Designing an antibody against ribosomal protein uS8

The starting design is an antibody Fv that sits on its target, small ribosomal subunit protein uS8 from Hyperthermus butylicus, mainly through its light chain. All structures and binding outcomes here come from computation, not measurement.

Starting design: VH: QVQLQESGPGLVKPSQTLSLTCSFSGFSLSTDGMGVGWIRQPSGKGLEWLAHINWEDKKYYNPSLKSRLTISKDTSKNQVSLKITSVTAADTAVYFCARAQGLNNGYDSWGQGTLVTVSS VL: DIQMTQSTSSLSASVGDRVTITCRASQSIRFILNWYQQKPGKAVKLLIYWTDWLQSGVPSRFSGSGSGTDYTLTISSLQQEDFATYFCQQSRSRSRTFGQGTKLEIK

Target: MVMLDTLANAMAAIVNAEMRAKPEVIIMPASKLIANVLRVMQREGYIGEFEYIDDGRWGKIRVRLLGRINKAGVIKPRFSVKYKDLIRMPDWLRKYLPSRDIGILIISTSQGVMSHREAIQRRIGGVLLAYVY

Predicted complex (target, then binder):
């Protein structure tokens, strides 16, 4: 049975809407994982405000688009990375971003979902979820 | 900086209409995602949500009080108004207005509240 | 309508204690749950929204958790300024219901 990857679908919907210069996109279904990834993207300035829409079923999230995303996607498989890997940025990790200083990796850590830059500041690793640039 | 201030009559007689005004600064109800809500608190009791109005003029009311409540806005004056009809002693409370950025996000800025007493 | 219940109306604790305040919804609010702090003479303060997102300017000793119908606010090491009343609020539905509040008092 094929598993549905709702985070991958959400990231693709955002990129497709950005490429069409749309002012917003509707993400479905809503989930806390998707919401946490969106919050990181918002804090890093890639998207604007977003809100939960109660549709009586699985829920939706409306996202304001700023035209600031060139590419985004999920990282598969969900690799574990150590703090030292985030500092070194070895080739297998660096390939997700155009350079060391451009874009973000979004990481699920014991302290929450955050960018790799925030994870470095906190000196922690985690599980890779997504990239955005 | 976001600031909200409630104004009201202080004292209202039973069966009359209570009118409240929220004047605010530091944001506009023309801005996408903005909304203002009304919350009240009877002395020694908890918070009771009353109503909410957003930038699209969409209005939401506490279902148990809906027939008595009217919320409106004047975007150009940065004001939101609430009316409560047919008041009784049960409507005696401190009334707060508060701003939200998005319907589902909490109220992140509150006024200090205004006391309204319903008494003959 | 979604009712929110804070089963503990008052809680006594000492400075330095770890404190947990609970909140239960009458039906699933998924993760759309907010926490507020109220002190006499002060404006009500948003602490946490969407279960565990800390509002800007709120100390990191505050944290939230939960899912579905059951949610908690935790203060990891209680400070003198944390004695206040705490309210949960669901904002999944359009009616935005508050819990009854939990007063945190000095032991």
């Amino acid at each position: 049975m094929v598993m549905l990857d709702t985070l991958a679908n959400a990231m693709a919907a955002i990129v497709n809407a950005e490429m069409r210069a749309k002012p917003e996109v509707i993400i479905m279904p809503a989930s806390k994982l998707i919401a946490n990834v969106l919050r990181v993207m918002q804090r890093e300035g890639y998207i604007g405000e977003f809100e939960y829409i109660d549709d009586g079923r699985w829920g939706k999230i409306r996202v304001r688009l700023l035209g600031r995303i060139n590419k985004a996607g999920v990282i598969k498989p969900r690799f574990s990375v150590k703090y030292k890997d985030l500092i070194r940025m070895p080739d297998w990790l660096r390939k997700y971003l155009p350079s060391r200083d451009i874009g973000i990796l979004i990481i699920s850590t014991s302290q929450g979902v955050m960018s790799h830059r925030e994870a470095i500041q906190r000196r922690i690793g985690g599980v890779l979820l997504a990239y955005v640039y | 900086q976001v600031q909200l201030q409630e104004s009201g009559p202080g004292l209202v007689k039973p069966s009359q209409t209570l009118s409240l005004t929220c004047s605010f600064s530091g944001f506009s109800l023309s801005t996408d995602g903005m909304g203002v809500g009304w919350i009240r608190q009877p002395s020694g009791k908890g918070l009771e949500w009353l109503a909410h109005i957003n930038w699209e003029d969409k209005k939401y009311y506490n279902p148990s009080l809906k027939s008595r409540l009217t919320i409106s806005k004047d975007t150009s004056k940065n004001q939101v108004s609430l009316k409560i009809t047919s008041v009784t002693a049960a409507d005696t409370a401190v009334y707060f207005c508060a701003r939200a950025q998005g319907l589902n996000n909490g109220y992140d800025s509150w006024g200090q509240g205004t006391l309204v007493t319903v008494s003959s | 309508d979604i009712q929110m219940t804070q089963s503990t109306s008052s809680l006594s604790a000492s400075v330095g204690d770890r404190v947990t305040i609970t909140c239960r919804a009458s039906q699933s609010i998924r993760f759309i749950l907010n926490w507020y702090q109220q002190k006499p003479g002060k404006a009500v303060k948003l602490l946490i929204y969407w279960t565990d997102w800390l509002q800007s300017g709120v100390p990191s000793r505050f944290s939230g958790s939960g899912s579905g119908t059951d949610y908690t606010l935790t203060i990891s090491s209680l400070q003198q300024e944390d004695f206040a009343t705490y309210f949960c609020q669901q904002s999944r539905s359009r009616s935005r219901t508050f819990g009854q509040g939990t007063k945190l008092e000095i032991k």

Numbering is sequential along each chain. In CDR-L2, light Trp50 and Trp53 lie against target Ala35, in a helix, and Phe50, in a strand, while light Asp52 forms a salt bridge with target Lys32. Light Arg30, Phe31, Ile32, Trp50 and Arg92 gather around target Tyr52, joined by heavy Asn104. This design is the current lead until a variant improves on it.

1. Q: What does light p.Phe31Leu + p.Ile32Phe + p.Trp53Glu do? A: It is predicted to destabilize the complex greatly. In the current lead, light Phe31 rests on target Ser31, Lys32, Ala35 and Tyr52. Light Trp53 covers target Ala35, Arg39 and Phe50 and hydrogen-bonds to Asn36. Losing both aromatic side chains probably costs packing, but the variant has no reliable pose in which to check.

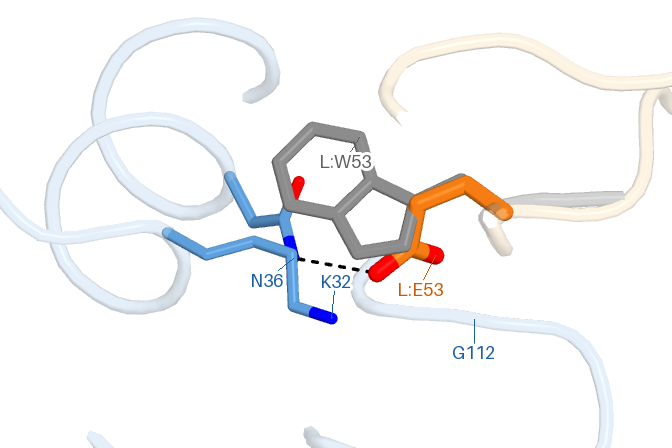
Light p.Trp53Glu is shown with target Lys32, Asn36 and Gly112, the old binder overlaid on the new pose (old side chain gray, new orange, target blue). Dashes in these pictures mark polar contacts in a single prediction; the description keeps to bonds found in a majority of the models.

2. Q: How does light p.Ile32Lys + p.Asp52Glu + p.Leu54Tyr fare? A: It comes out far behind in the prediction. Lysine puts a charge where light Ile32 meets the ring of target Tyr52, and glutamate lengthens the side chain paired with target Lys32. Either could spoil the fit, though the new contacts are uncertain.

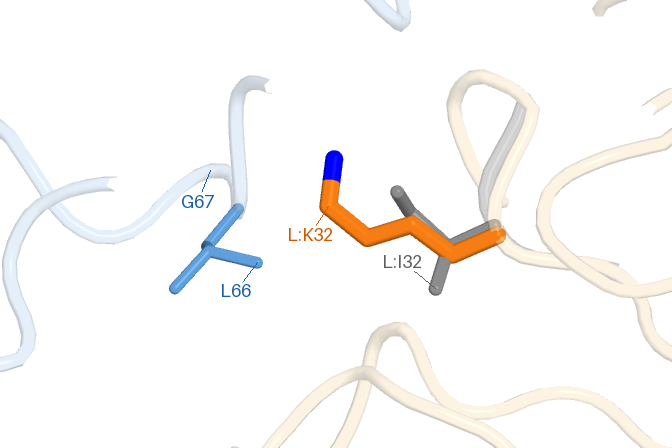
Light p.Ile32Lys appears with target Leu66 and Gly67, the old binder overlaid on the new pose.

3. Q: What follows from light p.Phe31Gln + p.Trp53Asp + p.Arg92Tyr? A: The modelled interaction gets much weaker, and no dependable pose emerges. Two aromatics on the target helix become smaller polar residues, and tyrosine cannot reproduce the salt bridge from light Arg92 to target Asp54.

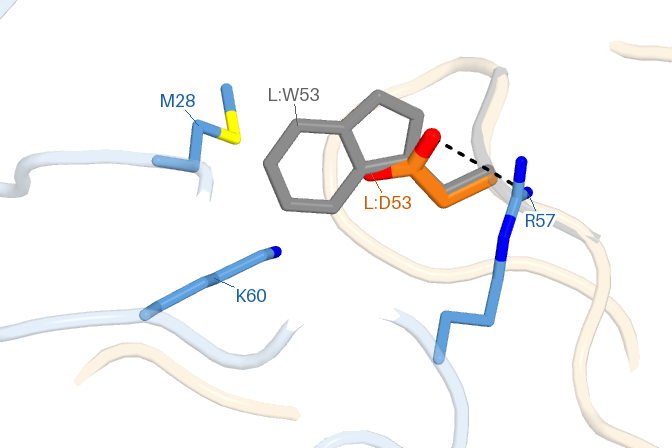
Light p.Trp53Asp appears with target Met28, Arg57 and Lys60, the old binder overlaid on the new pose.

4. Q: What about heavy p.Met34Val + p.Trp55Tyr + p.Gly106Pro + light p.Thr51Ala? A: It scores below the current lead. None of the replaced residues has a firm target contact, yet the interface shifts. Heavy Tyr55 grazes target Arg62, heavy Asp32 pairs with that arginine but nears the like-charged target Glu24, and heavy Leu103 gains a backbone hydrogen bond to target Glu51. Meanwhile target Tyr52 loses contact with heavy Asn104 and light Phe31 and Arg92, which may outweigh the gains.

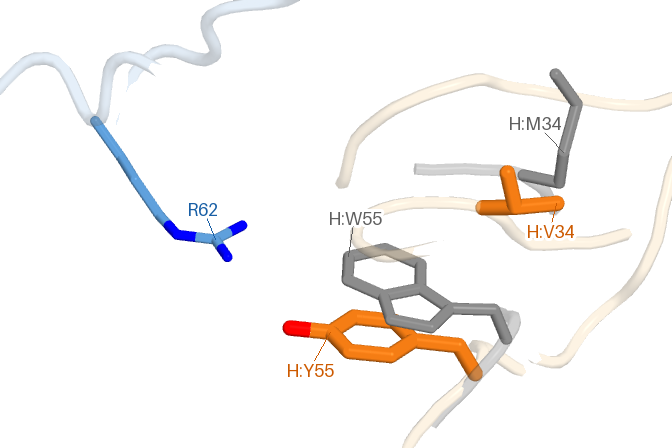
Heavy p.Trp55Tyr + p.Met34Val is shown with target Arg62.

5. Q: How does heavy p.Asn105Ile + light p.Trp53Met + p.Leu54Asp compare? A: It is predicted to diminish binding sharply, and its placement is uncertain. Methionine is hydrophobic but lacks the broad ring of light Trp53 and its hydrogen-bond donor for target Asn36. That may matter more than changing heavy Asn105, which only brushes target Phe50, or light Leu54, which bonds to target Arg39 through its backbone.

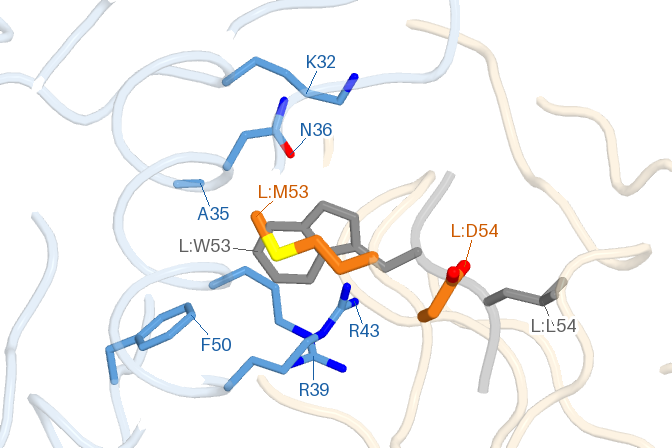
Light p.Trp53Met + p.Leu54Asp is shown with target Lys32, Ala35, Asn36, Arg39, Arg43 and Phe50.

6. Q: What happens with heavy p.Trp55Gln + light p.Phe31Glu + p.Trp53Tyr + p.Arg92Asn? A: This variant scores far below the current lead and finds no trustworthy pose. Light position 53 stays aromatic, but an acid replaces light Phe31 against the target helix, and the charge paired with target Asp54 disappears. Whether tyrosine alone would serve remains open.

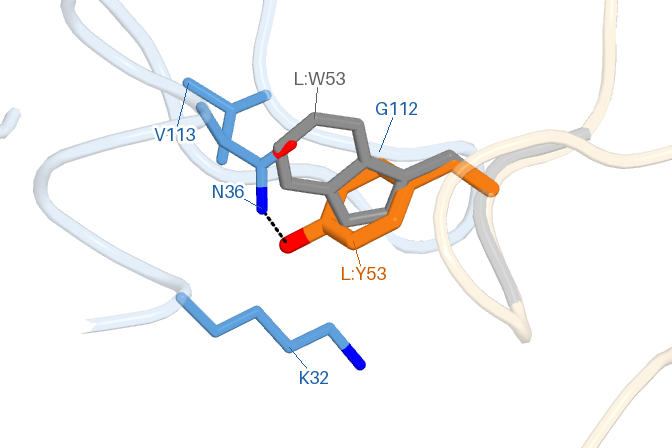
Light p.Trp53Tyr appears with target Lys32, Asn36, Gly112 and Val113, the old binder overlaid on the new pose.

7. Q: What is the effect of heavy p.Asn104Leu + light p.Trp50Val + p.Asp52Tyr? A: The modelled interaction gets far weaker. With the pose unresolved, chemistry offers only clues. Leucine's side chain cannot hydrogen-bond to the backbone of target Tyr52, valine is probably too small to span target Ala35, Phe50 and Tyr52, and tyrosine offers target Lys32 no charge.

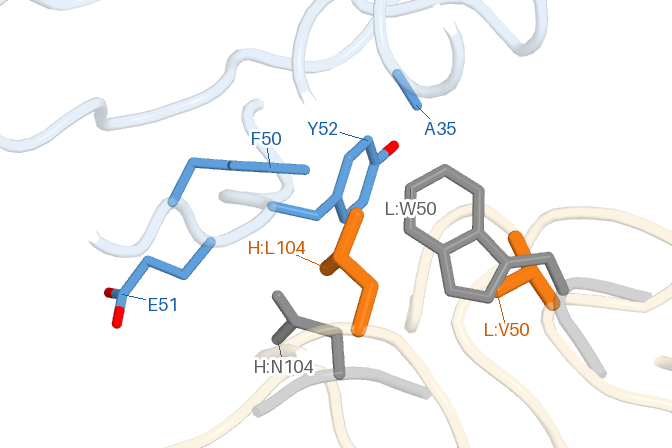
Heavy p.Asn104Leu + light p.Trp50Val appears with target Ala35, Phe50, Glu51 and Tyr52, the old binder overlaid on the new pose.

8. Q: Where does light p.Ile32Asn + p.Asp52Glu + p.Leu54Asp land? A: It comes out far behind in the prediction, without a settled pose. As in variant 2, the replaced residues contact target Tyr52, Lys32 and Arg39. Keeping a negative charge at light position 52 is not enough in either combination, although glutamate itself need not be the cause.

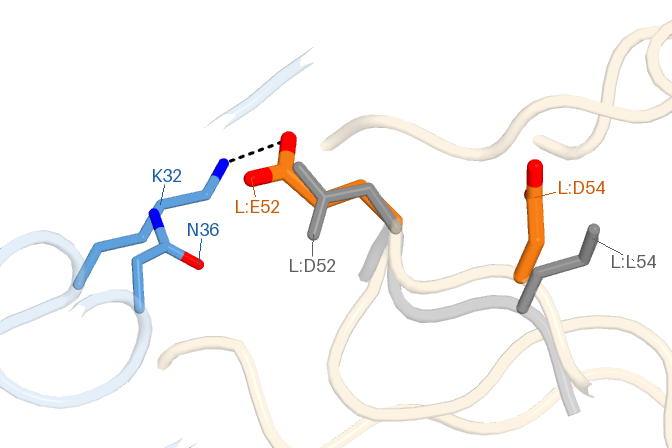
Light p.Asp52Glu + p.Leu54Asp is shown with target Lys32 and Asn36.

9. Q: What does heavy p.Ala100Leu + p.Leu103Thr + light p.Arg30Ile do? A: It is predicted to boost binding and becomes the current lead. Heavy Leu103 only grazes target Glu51, whereas threonine nestles against it and forms a hydrogen bond, plausibly because a hydroxyl suits a carboxylate. Light Ile30 still meets target Tyr52 but gives up arginine's hydrogen bonds and its contact with target Trp58. Light Phe31 leaves target Tyr52, and heavy position 100 stays off the target. No single edit can be credited.

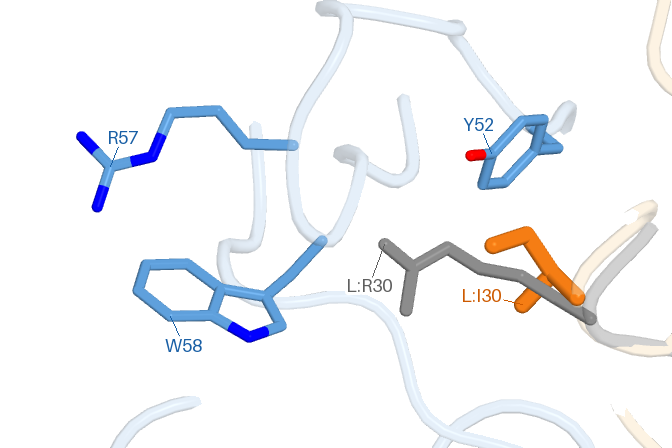
Light p.Arg30Ile is shown with target Tyr52, Arg57 and Trp58.

10. Q: How does heavy p.Asp32Arg + p.Gln101Val + p.Gly102Ala + p.Tyr107Phe fare? A: It comes out ahead in the prediction, and all its edits carry forward. Heavy position 32 trades a salt bridge with target Arg64 for one with target Glu51, despite nearing the positive target Arg62. Heavy Ala102 also leans on that glutamate, while heavy Val101 and Phe107 make no lasting contact. Target Tyr52 gains packing from heavy Asn105 and a backbone hydrogen bond from light Arg92, which loses its salt bridge to target Asp54. A closer fit along the strand may explain the gain.

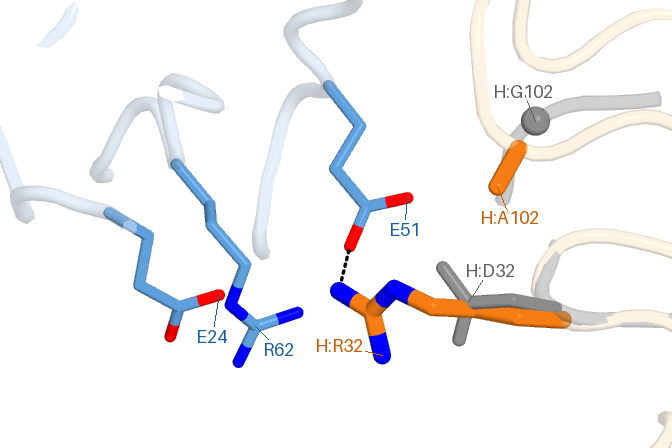
Heavy p.Asp32Arg + p.Gly102Ala appears with target Glu24, Glu51 and Arg62, the old binder overlaid on the new pose.

11. Q: What follows from light p.Trp50Phe + p.Trp53Glu + p.Leu54Asp? A: The edits are predicted to destabilize the complex severely, leaving no credible pose. Light Trp50 now spans target Ala35, Phe50, Glu51 and Tyr52, and phenylalanine offers less surface. The two acids might seem to suit target Arg39, but any attraction apparently fails to make up for losing both tryptophans.

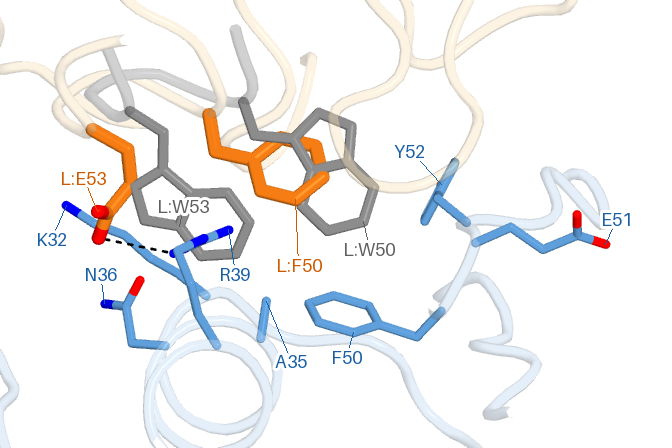
Light p.Trp50Phe + p.Trp53Glu is shown with target Lys32, Ala35, Asn36, Arg39, Phe50, Glu51 and Tyr52.

12. Q: What about heavy p.Asn104Ile + light p.Ile29Val + p.Arg94Ser? A: It scores slightly above the current lead and replaces it. Heavy position 104, by now disengaged, and light position 29 have no stable target contact before or after. Light position 94 skims target Asp54 either way. The contacts do not explain this small gain.

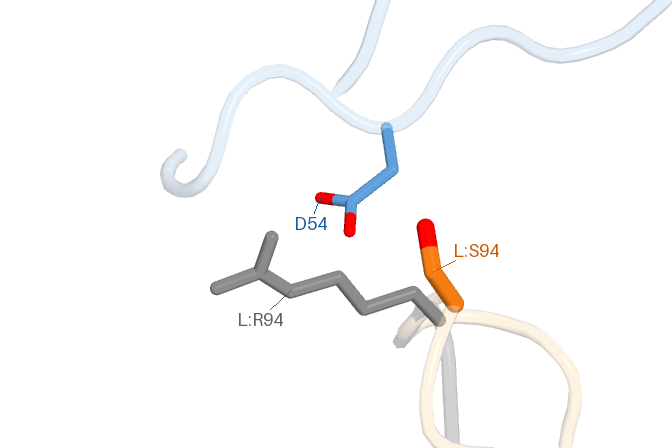
Light p.Arg94Ser is shown with target Asp54.

13. Q: How does heavy p.Arg32Ser + p.Thr103Trp + light p.Ile32Phe + p.Ser93Arg compare? A: Predicted binding is about unchanged, so the current lead stays. Heavy Ser32 removes a like charge near target Arg62, and heavy Trp103 rests on target Glu49, as threonine now does. Light Phe32 adds contact with target Ala30, and light Arg93 forms a salt bridge with target Asp54. However, heavy Asn105 and light Ile30 leave target Tyr52, and the latter also leaves target Trp58, so gains and losses may cancel.

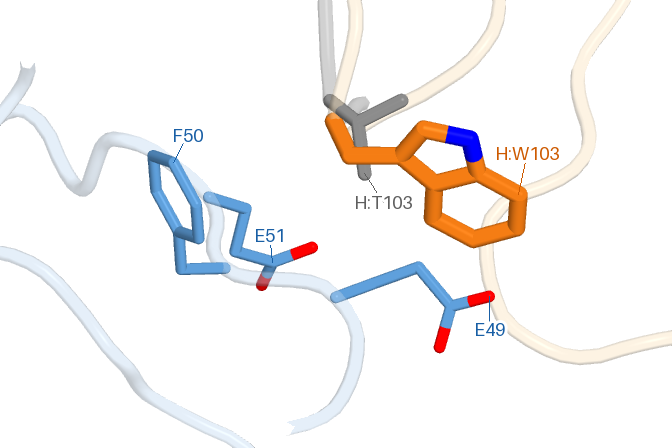
Heavy p.Thr103Trp is shown with target Glu49, Phe50 and Glu51.

14. Q: What happens with heavy p.Ala102Gly + p.Thr103Arg + light p.Ser94Arg? A: The modelled interaction gets weaker. Heavy Thr103 sits against target Glu49, whereas arginine only brushes target Glu49, Phe50 and Glu51 and forms no salt bridge. The other two edits restore starting residues and leave their faint contacts unchanged.

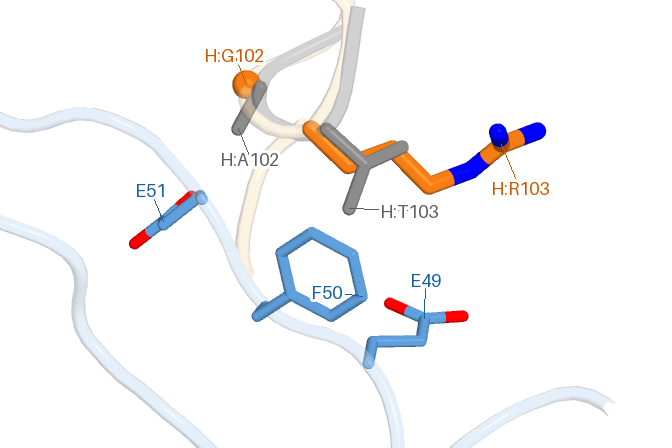
Heavy p.Thr103Arg + p.Ala102Gly is shown with target Glu49, Phe50 and Glu51.

15. Q: Where does light p.Ile32Tyr + p.Trp50Ile + p.Trp53Gln + p.Ser94Asn land? A: It is predicted to diminish binding greatly and cannot be placed reliably. Removing both tryptophans from target Ala35 and Phe50 is the likeliest cause, since light Ser94 hardly reaches the target and variant 13 accommodates a ring at light position 32.

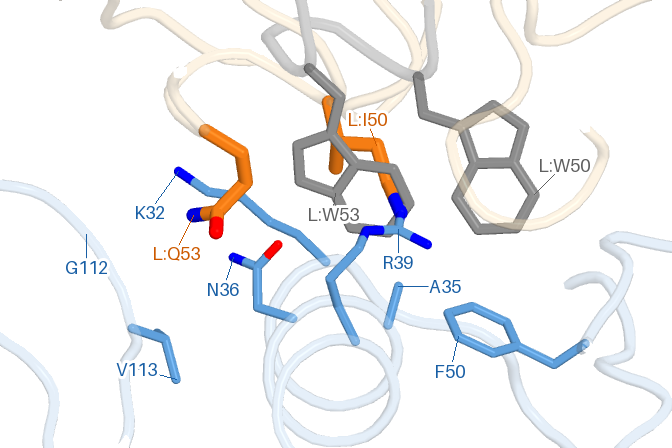
Light p.Trp50Ile + p.Trp53Gln is shown with target residues including Lys32, Ala35, Asn36, Arg39 and Phe50.

16. Q: What is the effect of heavy p.Glu56Asn + p.Thr103Arg + p.Ile104Thr? A: It comes out about level in the prediction and is not kept. Heavy Arg103 again loosens the contact with target Glu49, while heavy positions 56 and 104 stay off the target. The setback in variant 14 may therefore owe something to its other edits, though neither variant tests arginine alone.

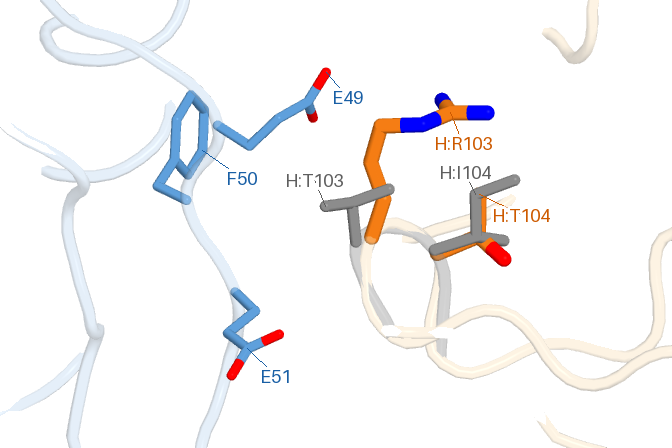
Heavy p.Thr103Arg + p.Ile104Thr is shown with target Glu49, Phe50 and Glu51.

The best design overall is variant 12, which also carries the edits of variants 9 and 10. It scores far above the starting design, and its interface is predicted with confidence.

Final design: VH: QVQLQESGPGLVKPSQTLSLTCSFSGFSLSTRGMGVGWIRQPSGKGLEWLAHINWEDKKYYNPSLKSRLTISKDTSKNQVSLKITSVTAADTAVYFCARLVATINGFDSWGQGTLVTVSS VL: DIQMTQSTSSLSASVGDRVTITCRASQSVIFILNWYQQKPGKAVKLLIYWTDWLQSGVPSRFSGSGSGTDYTLTISSLQQEDFATYFCQQSRSSSRTFGQGTKLEIK

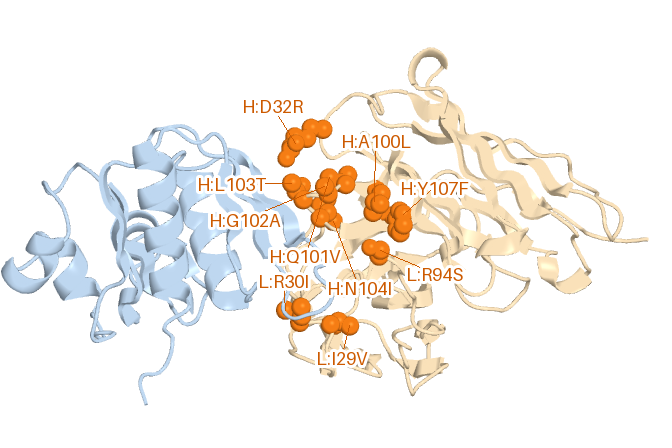
The whole final complex shows the target in pale blue and the binder in pale orange, with side chains that differ from the start as orange spheres.

What does this target want from a binder? The predictions favor broad aromatic side chains over its helix and neighboring strand: light Trp50 and Trp53 on target Ala35 and Phe50, and light Phe31 at the start of the helix. Beside them, they favor the short acid light Asp52 for target Lys32. Around target Tyr52, the favored design uses hydrophobic light Ile30 and Ile32, packing from heavy Asn105 and the backbone of light Arg92.

The heavy chain has more room for change. Every predicted gain includes CDR-H3 edits, with compact Ala102 and Thr103 ending up near target Glu51 and Glu49. Variants with tryptophan or arginine at heavy position 103 bring no gain, and an added salt bridge does not guarantee one.

Above all, the predictions favor leaving CDR-L2 alone. Every large loss involves replacing light Asp52 or Trp53, always alongside other edits, so the safest inference is to preserve that patch as a whole and avoid trading its rings for smaller or charged side chains.